# Side-chain variants of a minibinder against an alphaproteobacterial glucokinase

The starting design was a 68-residue minibinder, modelled with two helices lying against a glucokinase from Alphaproteobacteria. All structures and all shifts in binding described here came from computation, and none from experiment.

Target sequence (possibly a single domain of the enzyme): MTRSVVIVNGVPASGKSTISRYIVSGLLARDLGAVPLGLDTIKEALYPELGIGDREHNRMLGRASYAAIFNTIAEFPDELVPVVDAWHGFQPRSVLEAHLTAARVSKVIEVWCSVSPEVARRRYLQRDRHPGHPPASYADELKELASKAEAFGDFGPVIKVDAEAPPDDNIVERIFAELRSSTARAT

Starting binder sequence: SEKKRKVIEAMAVVDRQIHDVWQAYKKSKDKKEKKELMKRKDELNDEGDVLEIRLAILDIEEEKEARQ

Co-folded model of the target and the binder:
């Protein structure tokens, strides 16, 4: 059994969730069974049940949520196309590779949500923050991360999306074309 | 690397501090104390978040060096 998966990737504050929703809607409009799976959606659902806790607890919830996404994908009929919204670089590349293999994923399309470093910094500073927070240090680190982070690039074709612009139909058409391609994930 | 080791060590310190603050929060019966503990937890979480981004940056740099 073979599966295609769209992974929507990008640094924090890169607009991944907006792009993911646009992709799902666009693929559905083209009669593909796109299914949204967001890491934050699952993790935030766990907080009322398991608590917010300390930092190690939060890391555990993140790992568990990521695993739950791919275990769920493993149960999908092959015609469904999961669209996975997360910053997939929060763990070593080998973790994603192991999950893809266990779920028998044969085709991966990576959507890289690009944001300029200064826009990433600005978006972070514009969030509703506690007045005593020293936001400059986090914003500076996020700016550096945005300047250096890249798509994985080696799981499958990469479609770069300018997250500073409104999404357009070209993104969905490119994904649709790759989904119809006979190219399989390299193993 | 020595830079990554130092970041990981600093993250462990913040983890312990947040754990201790959270335990004190759960035990407290004083509204004023609970408010102060939550503010401290928020400040420590901000420090932890900075360290996590720094570690991610160092991971990226290490991967790029390995490819060259």
């Amino acid at each position: 059994m073979t599966r295609s998966v769209v992974i929507v990737n990008g640094v924090p504050a890169s607009g991944k969730s907006t792009i993911s929703r646009y992709i799902v809607s666009g693929l559905l409009a083209r009669d593909l069974g796109a299914v949204p799976l967001g890491l934050d959606t699952i993790k935030e659902a766990l907080y009322p049940e398991l608590g917010i806790g300390d930092r190690e607890h939060n890391r555990m919830l993140g790992r568990a949520s990521y695993a739950a996404i791919f275990n769920t994908i493993a149960e999908f009929p092959d015609e469904l196309v999961p669209v996975v919204d997360a910053w997939h670089g929060f763990q070593p590349r080998s973790v994603l590779e192991a999950h893809l293999t266990a779920a028998r994923v044969s085709k991966v399309i990576e959507v890289w949500c690009s944001v300029s470093p200064e826009v990433a910094r600005r978006r972070y500073l514009q969030r509703d923050r506690h007045p005593g927070h020293p936001p400059a240090s986090y914003a500076d680190e996020l700016k550096e991360l945005a300047s250096k982070a890249e798509a994985f690039g080696d799981f499958g074709p990469v479609i770069k999306v300018d997250a500073e612009a409104p999404p357009d139909d070209n993104i969905v058409e490119r994904i649709f074309a790759e989904l119809r391609s006979s190219t399989a994930r390299a193993t | 690397s020595e830079k990554k080791r130092k970041v990981i060590e600093a993250m462990a310190v913040v983890d312990r501090q947040i754990h201790d603050v959270w335990q004190a929060y759960k035990k407290s019966k004083d509204k004023k104390e609970k408010k102060e503990l939550m503010k401290r937890k928020d400040e420590l979480n901000d420090e932890g978040d900075v360290l996590e981004i720094r570690l991610a940056i160092l991971d990226i740099e290490e991967e790029k060096e390995a490819r060259q």

Binder helix 1 and the early part of helix 2 met the target loop containing Gly53 and Asp54, while acidic binder side chains paired with the nearby target residues Arg55 and Arg59. Further along, helix 2 laid nonpolar side chains against the target helix carrying Tyr138, Leu142 and Leu145, and ended in salt bridges to target Lys148 and Glu150.

Each variant was made from, and compared with, the best design up to that point, termed the reference. Edits always refer to binder positions.

## 1. K41T+E61Q

In the starting design, binder Lys41 hydrogen-bonded to the backbone of target Gly53, and binder Glu61 paired with target Lys148 while lying near the like-charged Glu144. With threonine and glutamine at these helix 2 positions, predicted affinity was far lower. The variant could not be placed reliably on the target, so its contacts were unknown. Threonine may have been too short to reach the loop, and glutamine cannot form a salt bridge, but the two effects could not be separated.

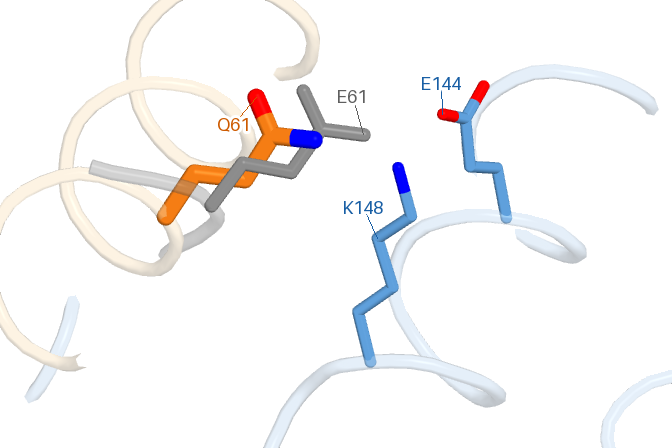
The E61Q edit beside target Glu144 and Lys148, with the old side chain in gray, the new one in orange and target residues in blue. Throughout, dashed lines are the polar contacts of just the one model drawn; the discussion ignores those that don't recur across predictions.

## 2. I53L

Binder Ile53, midway along helix 2, rested against target Tyr138, Glu141, Leu142 and Leu145. The leucine variant outperformed the starting design in silico and became the reference. Leu53 kept these neighbours except Leu145. Binder Ile57 gained contact with target Glu141, and binder Lys64 lost its packing against target Glu150. The contacts offered no clear explanation, although leucine's different branching and greater helix propensity may have suited the site.

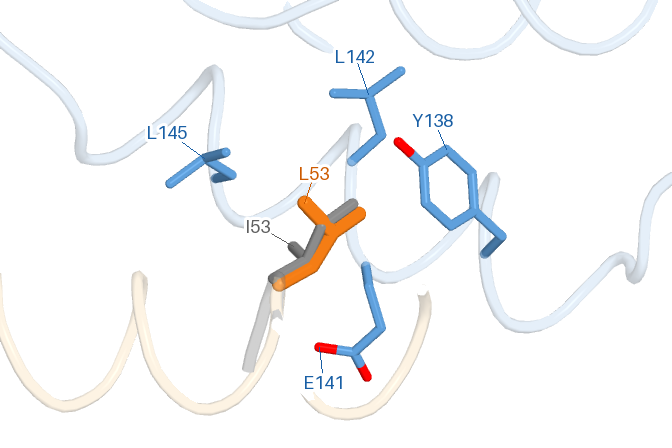
The I53L edit with target Tyr138, Glu141, Leu142 and Leu145.

## 3. I18K

Lysine replaced binder Ile18, which lay on helix 1 against target Asp54 and Arg55. Computed binding went down sharply, and the edit was dropped. Lys18 only grazed those residues. Although binder Met11 reached target Arg55, several binder-to-target bonds disappeared: Asp15 to Arg59, His19 to Asp54, and a hydrogen bond from Asn45 to Arg55. A long, positive side chain beside target Arg55 probably unsettled the surrounding polar network.

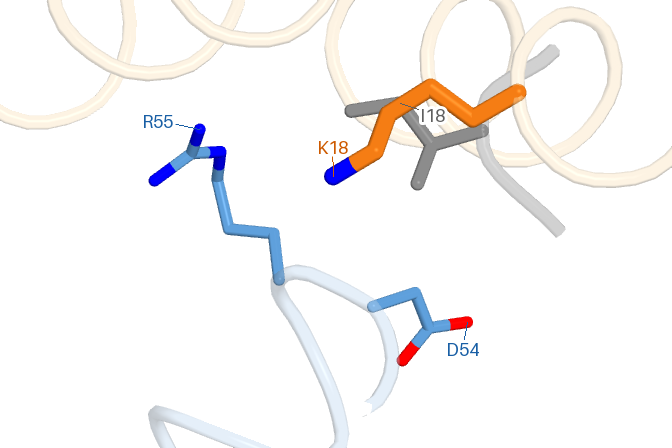
The I18K edit with target Asp54 and Arg55.

## 4. K41Y+E61D

This variant altered binder Lys41, hydrogen-bonded to target Gly53, and binder Glu61, the partner of target Lys148. Predicted affinity was higher, and both edits were carried forward. Tyr41 preserved the bond to the Gly53 backbone and added packing against target Ile52. Binder Trp22 also reached Ile52, and binder Asp15 settled against target Arg55. Asp61, like the glutamate before it, paired with Lys148 close to target Glu144. Aromatic cover for the nonpolar Ile52 was a plausible source of the gain, but neither edit was tested alone.

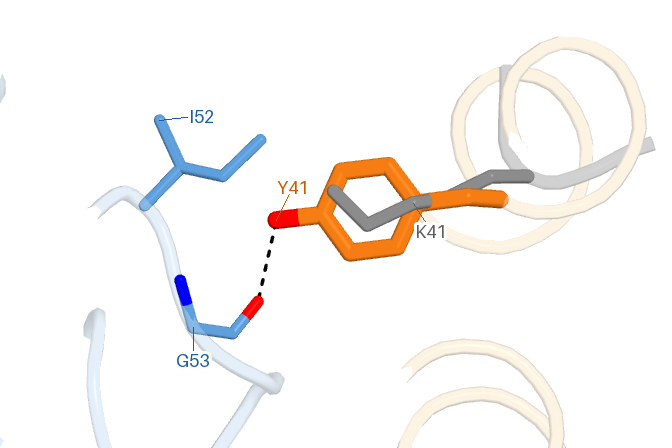
The K41Y edit with target Ile52 and Gly53.

## 5. D42A+R54K

On binder helix 2, Asp42 brushed target His130, while Arg54 formed salt bridges with target Glu141 and Glu144. Changing them to alanine and lysine left computed binding about the same, and the reference stood. Ala42 made no persistent contact, and Lys54 kept the interactions with Glu141 but not Glu144. Neither the His130 contact nor the Glu144 bridge appeared to contribute much.

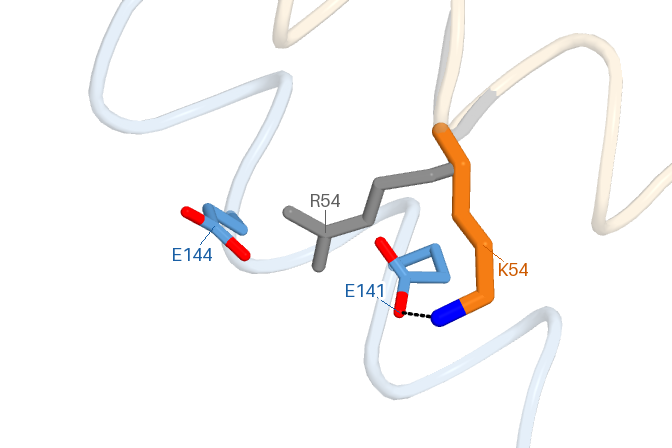
The R54K edit with target Glu141 and Glu144.

## 6. W22Q+Y41N

Binder Trp22 and Tyr41, one from each helix, both contacted target Ile52 and Gly53. With glutamine and asparagine in their places, the variant underperformed the reference in silico by a wide margin and was set aside. Neither amide held a stable contact with the target. Binder Ile18 and His19 also lost interactions with target Asp54, and binder Asp15 its packing against target Arg55. Removing both rings seemed to loosen the hold on the whole loop, with the share of each edit unresolved.

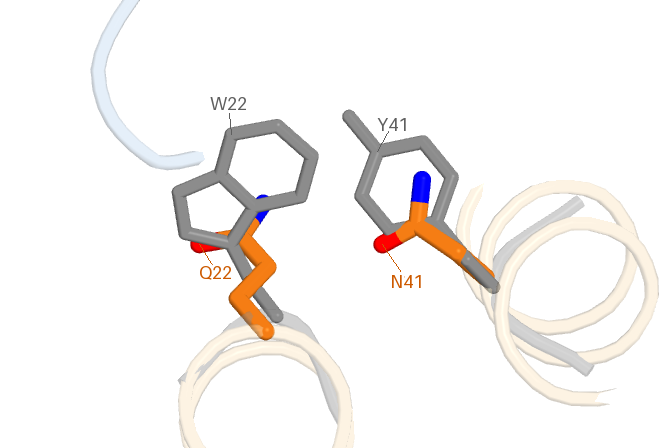
The W22Q+Y41N edits, with the old binder superimposed on the new pose and no target residue near enough to draw.

## 7. L53R+I57M

Binder Leu53, touching target Tyr138, Glu141 and Leu142, became arginine, and binder Ile57, touching target Glu141, Glu144 and Leu145, became methionine. Predicted affinity was much lower, so neither edit was kept. No dependable binding arrangement emerged. Despite its glutamates, this target helix presented leucines and a tyrosine to the binder, and burying a charged arginine among them may have been costly. A contribution from the flexible methionine could not be excluded.

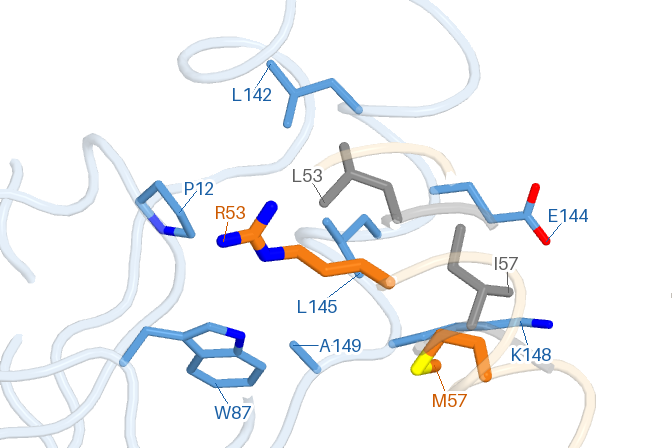
The L53R+I57M edits with target residues including Trp87, Leu142, Glu144, Leu145 and Lys148.

## 8. E47Q+E52D

Binder Glu47 had no regular partner on the target, whereas Glu52, also on helix 2, bridged target Arg55 and Arg59. Neutralising the first and shortening the second made little difference to predicted affinity, and the reference was retained. Gln47 remained unengaged, and Asp52 paired with Arg55 only. The link from this position to Arg59 appeared dispensable, perhaps because binder Asp15 also served that arginine.

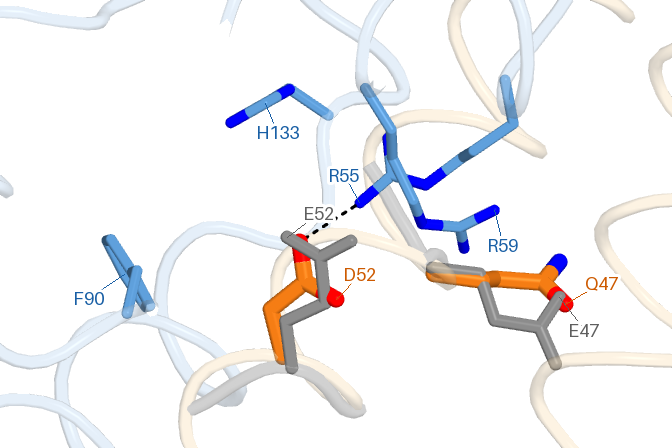
The E47Q+E52D edits with target Arg55, Arg59, Phe90 and His133.

## 9. D15Y

Tyrosine was substituted for binder Asp15, a helix 1 residue that lay against target Arg55 and formed a salt bridge with target Arg59. Computed binding went down steeply, and the aspartate stayed. Tyr15 touched both arginines but offered no negative charge, and binder Gly48 lost its backbone hydrogen bond to Arg55. New contacts from binder Leu53 and Ala56 to target Phe90 did not compensate. This basic patch probably required a compact carboxylate more than additional surface.

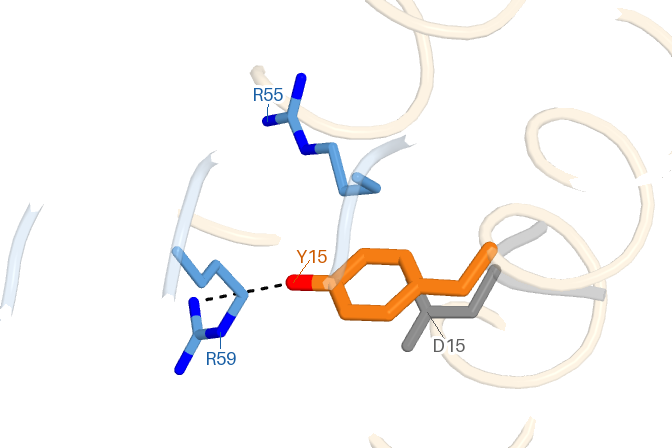
The D15Y edit with target Arg55 and Arg59.

## 10. I18V

Binder Ile18, in contact with target Asp54 and Arg55, was shortened by one carbon to valine. Computed binding went up, making this variant the reference. Val18 kept the same neighbours, while binder Asp15 exchanged simple packing against Arg55 for a salt bridge. A smaller nonpolar side chain may have given that charge pair room to form, consistent with the disruption seen with the longer, charged lysine.

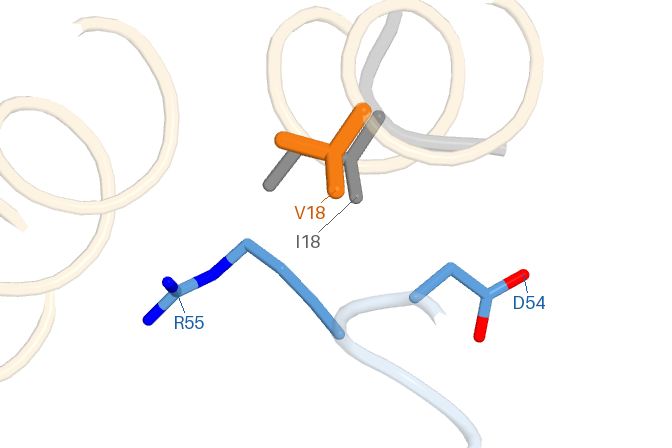
The I18V edit with target Asp54 and Arg55.

## 11. D49N+R67K

Binder Asp49 paired with target Arg55 and leaned on target Tyr138, while binder Arg67, at the end of helix 2, paired with target Glu150. The variant carrying asparagine and lysine performed on a par with the reference in silico and was not adopted. Asn49 hydrogen-bonded to Arg55 and still met Tyr138, but Lys67 had no lasting contact. A neutral hydrogen bond apparently sufficed at position 49, and the terminal salt bridge was probably peripheral.

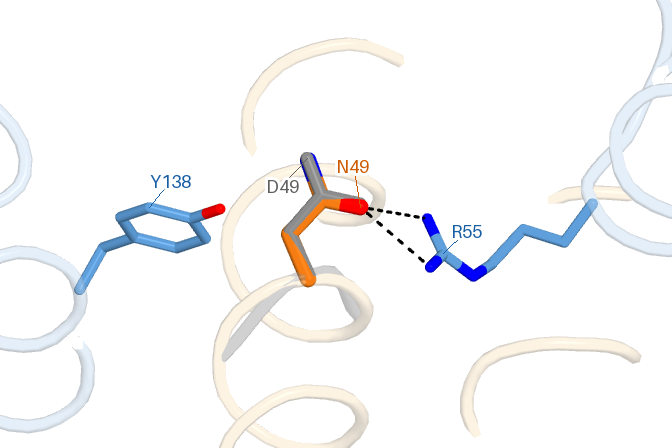
The D49N edit with target Arg55 and Tyr138.

## 12. W22T

Threonine replaced binder Trp22, whose ring covered target Ile52 and Gly53. Predicted affinity was essentially unchanged, and the reference kept its tryptophan. Thr22 still touched both residues, and binder Tyr25, Lys26 and Met38 gained contacts with Ile52, while binder Asp42 left target His130. These neighbours may have made up for the missing ring. Tryptophan thus seemed unnecessary while binder Tyr41 was present, although the result did not show whether glutamine alone would be tolerated.

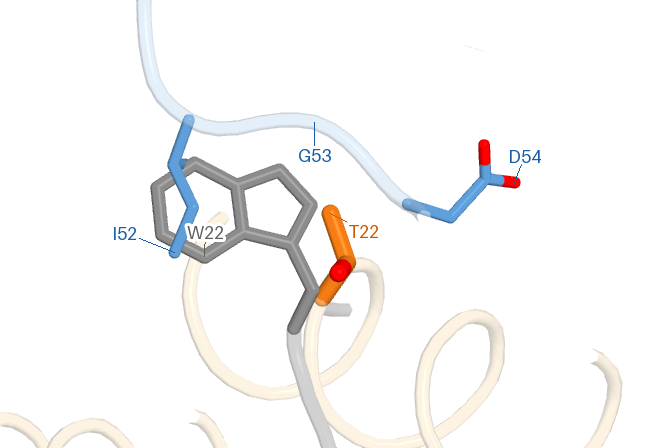
The W22T edit with target Ile52, Gly53 and Asp54.

## 13. I57V

Binder Ile57 sat against target Glu141, Glu144 and Leu145. Trimming it to valine left computed binding roughly level, so the reference remained. Val57 kept Glu144 and Leu145 and touched target Lys148 in place of Glu141, and binder Arg54 lost its bridge to Glu144. Either branched side chain seemed able to cover Leu145, and the Glu144 bridge again looked expendable.

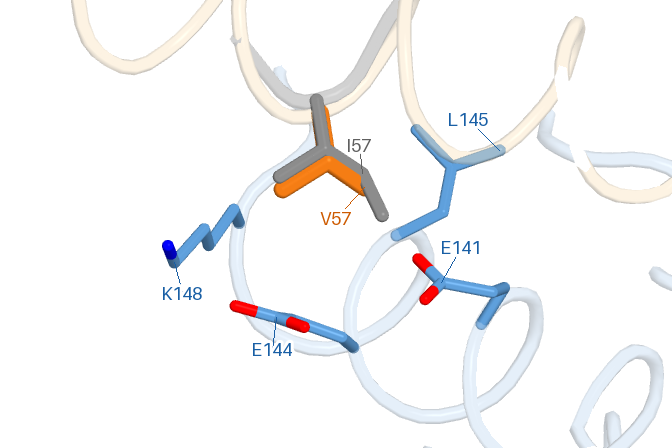
The I57V edit with target Glu141, Glu144, Leu145 and Lys148.

## 14. R16Q+L55H

Neither binder Arg16, on helix 1, nor Leu55, on helix 2, consistently touched the target. With glutamine and histidine there, the variant approximately matched the reference in silico and was not carried forward. The new side chains also stayed out of the interface, which likely explained the tolerance.

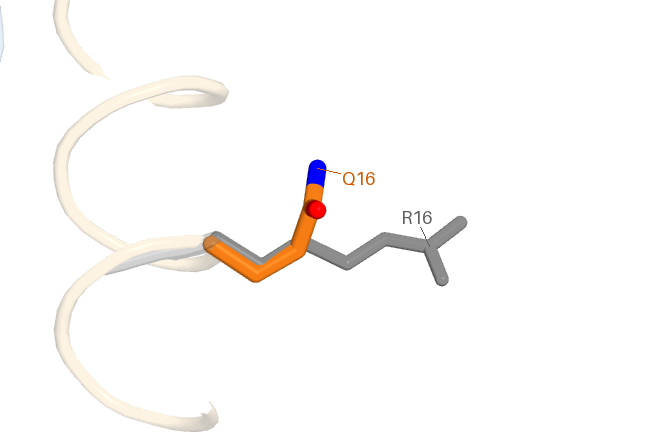
The R16Q edit, with no target residue near enough to draw.

## 15. N45D+E52Q

Binder Asn45 was hydrogen-bonded to target Arg55, and binder Glu52 paired with target Arg55 and Arg59. Aspartate and glutamine at these positions effectively moved a negative charge along helix 2. Predicted affinity hardly shifted, and the reference stood. Asp45 kept a backbone hydrogen bond with Arg55 and formed a salt bridge to it. Gln52 hydrogen-bonded to Arg55 and touched target Phe90, while binder Asp42 lost contact with target His130. The new charge pair may have offset those given up.

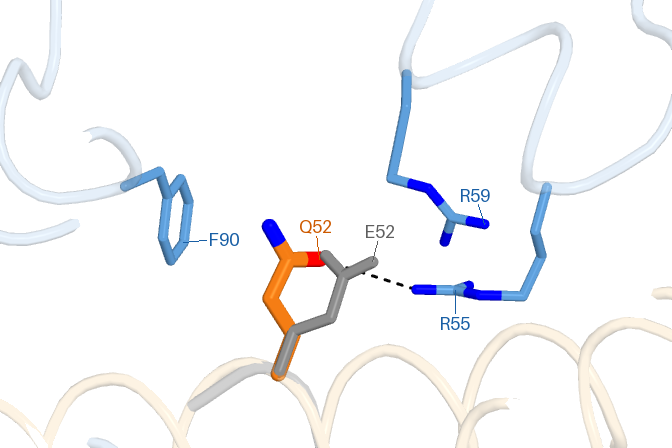
The E52Q edit with target Arg55, Arg59 and Phe90.

## 16. D46V

Binder Asp46, on helix 2, made only glancing contact with His130 in a target loop. Computed binding was similar with valine, which was not retained. Val46 found no consistent partner, suggesting that this edge of the interface offered a small nonpolar side chain little to bury.

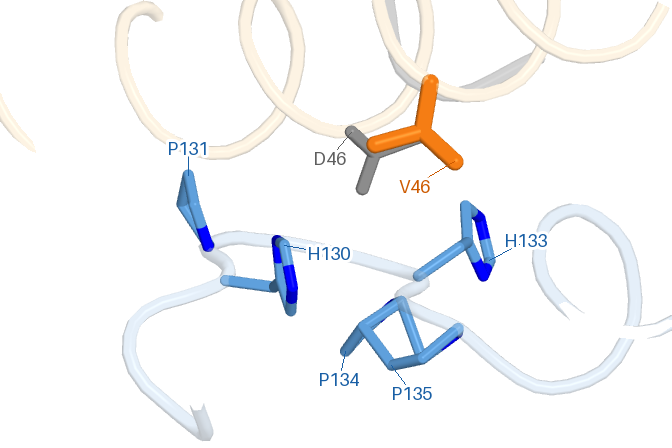
The D46V edit with target His130, Pro131, His133, Pro134 and Pro135.

## 17. D46G

Glycine removed the side chain of binder Asp46, the same marginal neighbour of target His130. The variant performed about as well as the reference in silico and did not replace it. Gly46 had no sustained contact with the target. Together with the valine result, this implied that the position contributed little.

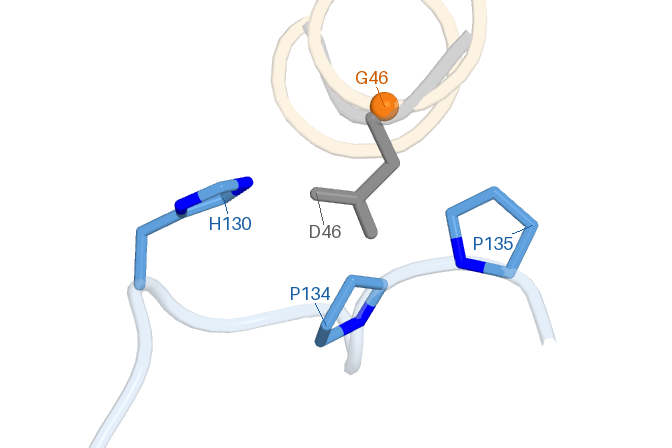
The D46G edit with target His130, Pro134 and Pro135.

## The resulting design

The best design overall was variant 10, which carried I18V+K41Y+I53L+E61D relative to the start. Its predicted affinity was far higher than that of the starting design, and its interface was modelled with confidence.

Final binder sequence: SEKKRKVIEAMAVVDRQVHDVWQAYKKSKDKKEKKELMKRYDELNDEGDVLELRLAILDIDEEKEARQ

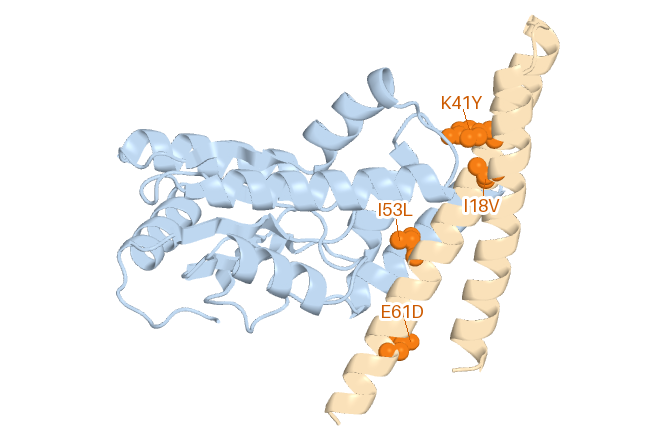
The whole final complex, with the target in pale blue, the binder in pale orange and the side chains that differ from the start as orange spheres.

## What the predictions favored

Around target Arg55 and Arg59, the predictions favored an acidic and polar cluster of binder Asp15, Asn45, Asp49 and Glu52, with a small nonpolar residue, preferably valine, at binder position 18. Exchanges between acid and amide at binder positions 45, 49 and 52 were tolerated in the combinations tried. Tyrosine at position 15 and lysine at position 18 were strongly disfavored, arguing against replacing that carboxylate with bulk or placing positive charge beside it.

At the target loop from Ile52 to Asp54, the favored arrangement combined nonpolar cover with hydrogen bonds, supplied by binder Tyr41, Trp22 and His19. Threonine could stand in at position 22, but the predictions argued against replacing both aromatics with amides.

Along the target helix from Tyr138 to Lys148, they favored leucine at binder position 53 and isoleucine or valine at 57, with an acidic residue at 61 facing Lys148. L53R+I57M and K41T+E61Q were combinations to avoid. Binder positions 16, 42, 46, 47, 54, 55 and 67 accepted the substitutions tried with little change in computed binding, and appeared to offer the most freedom.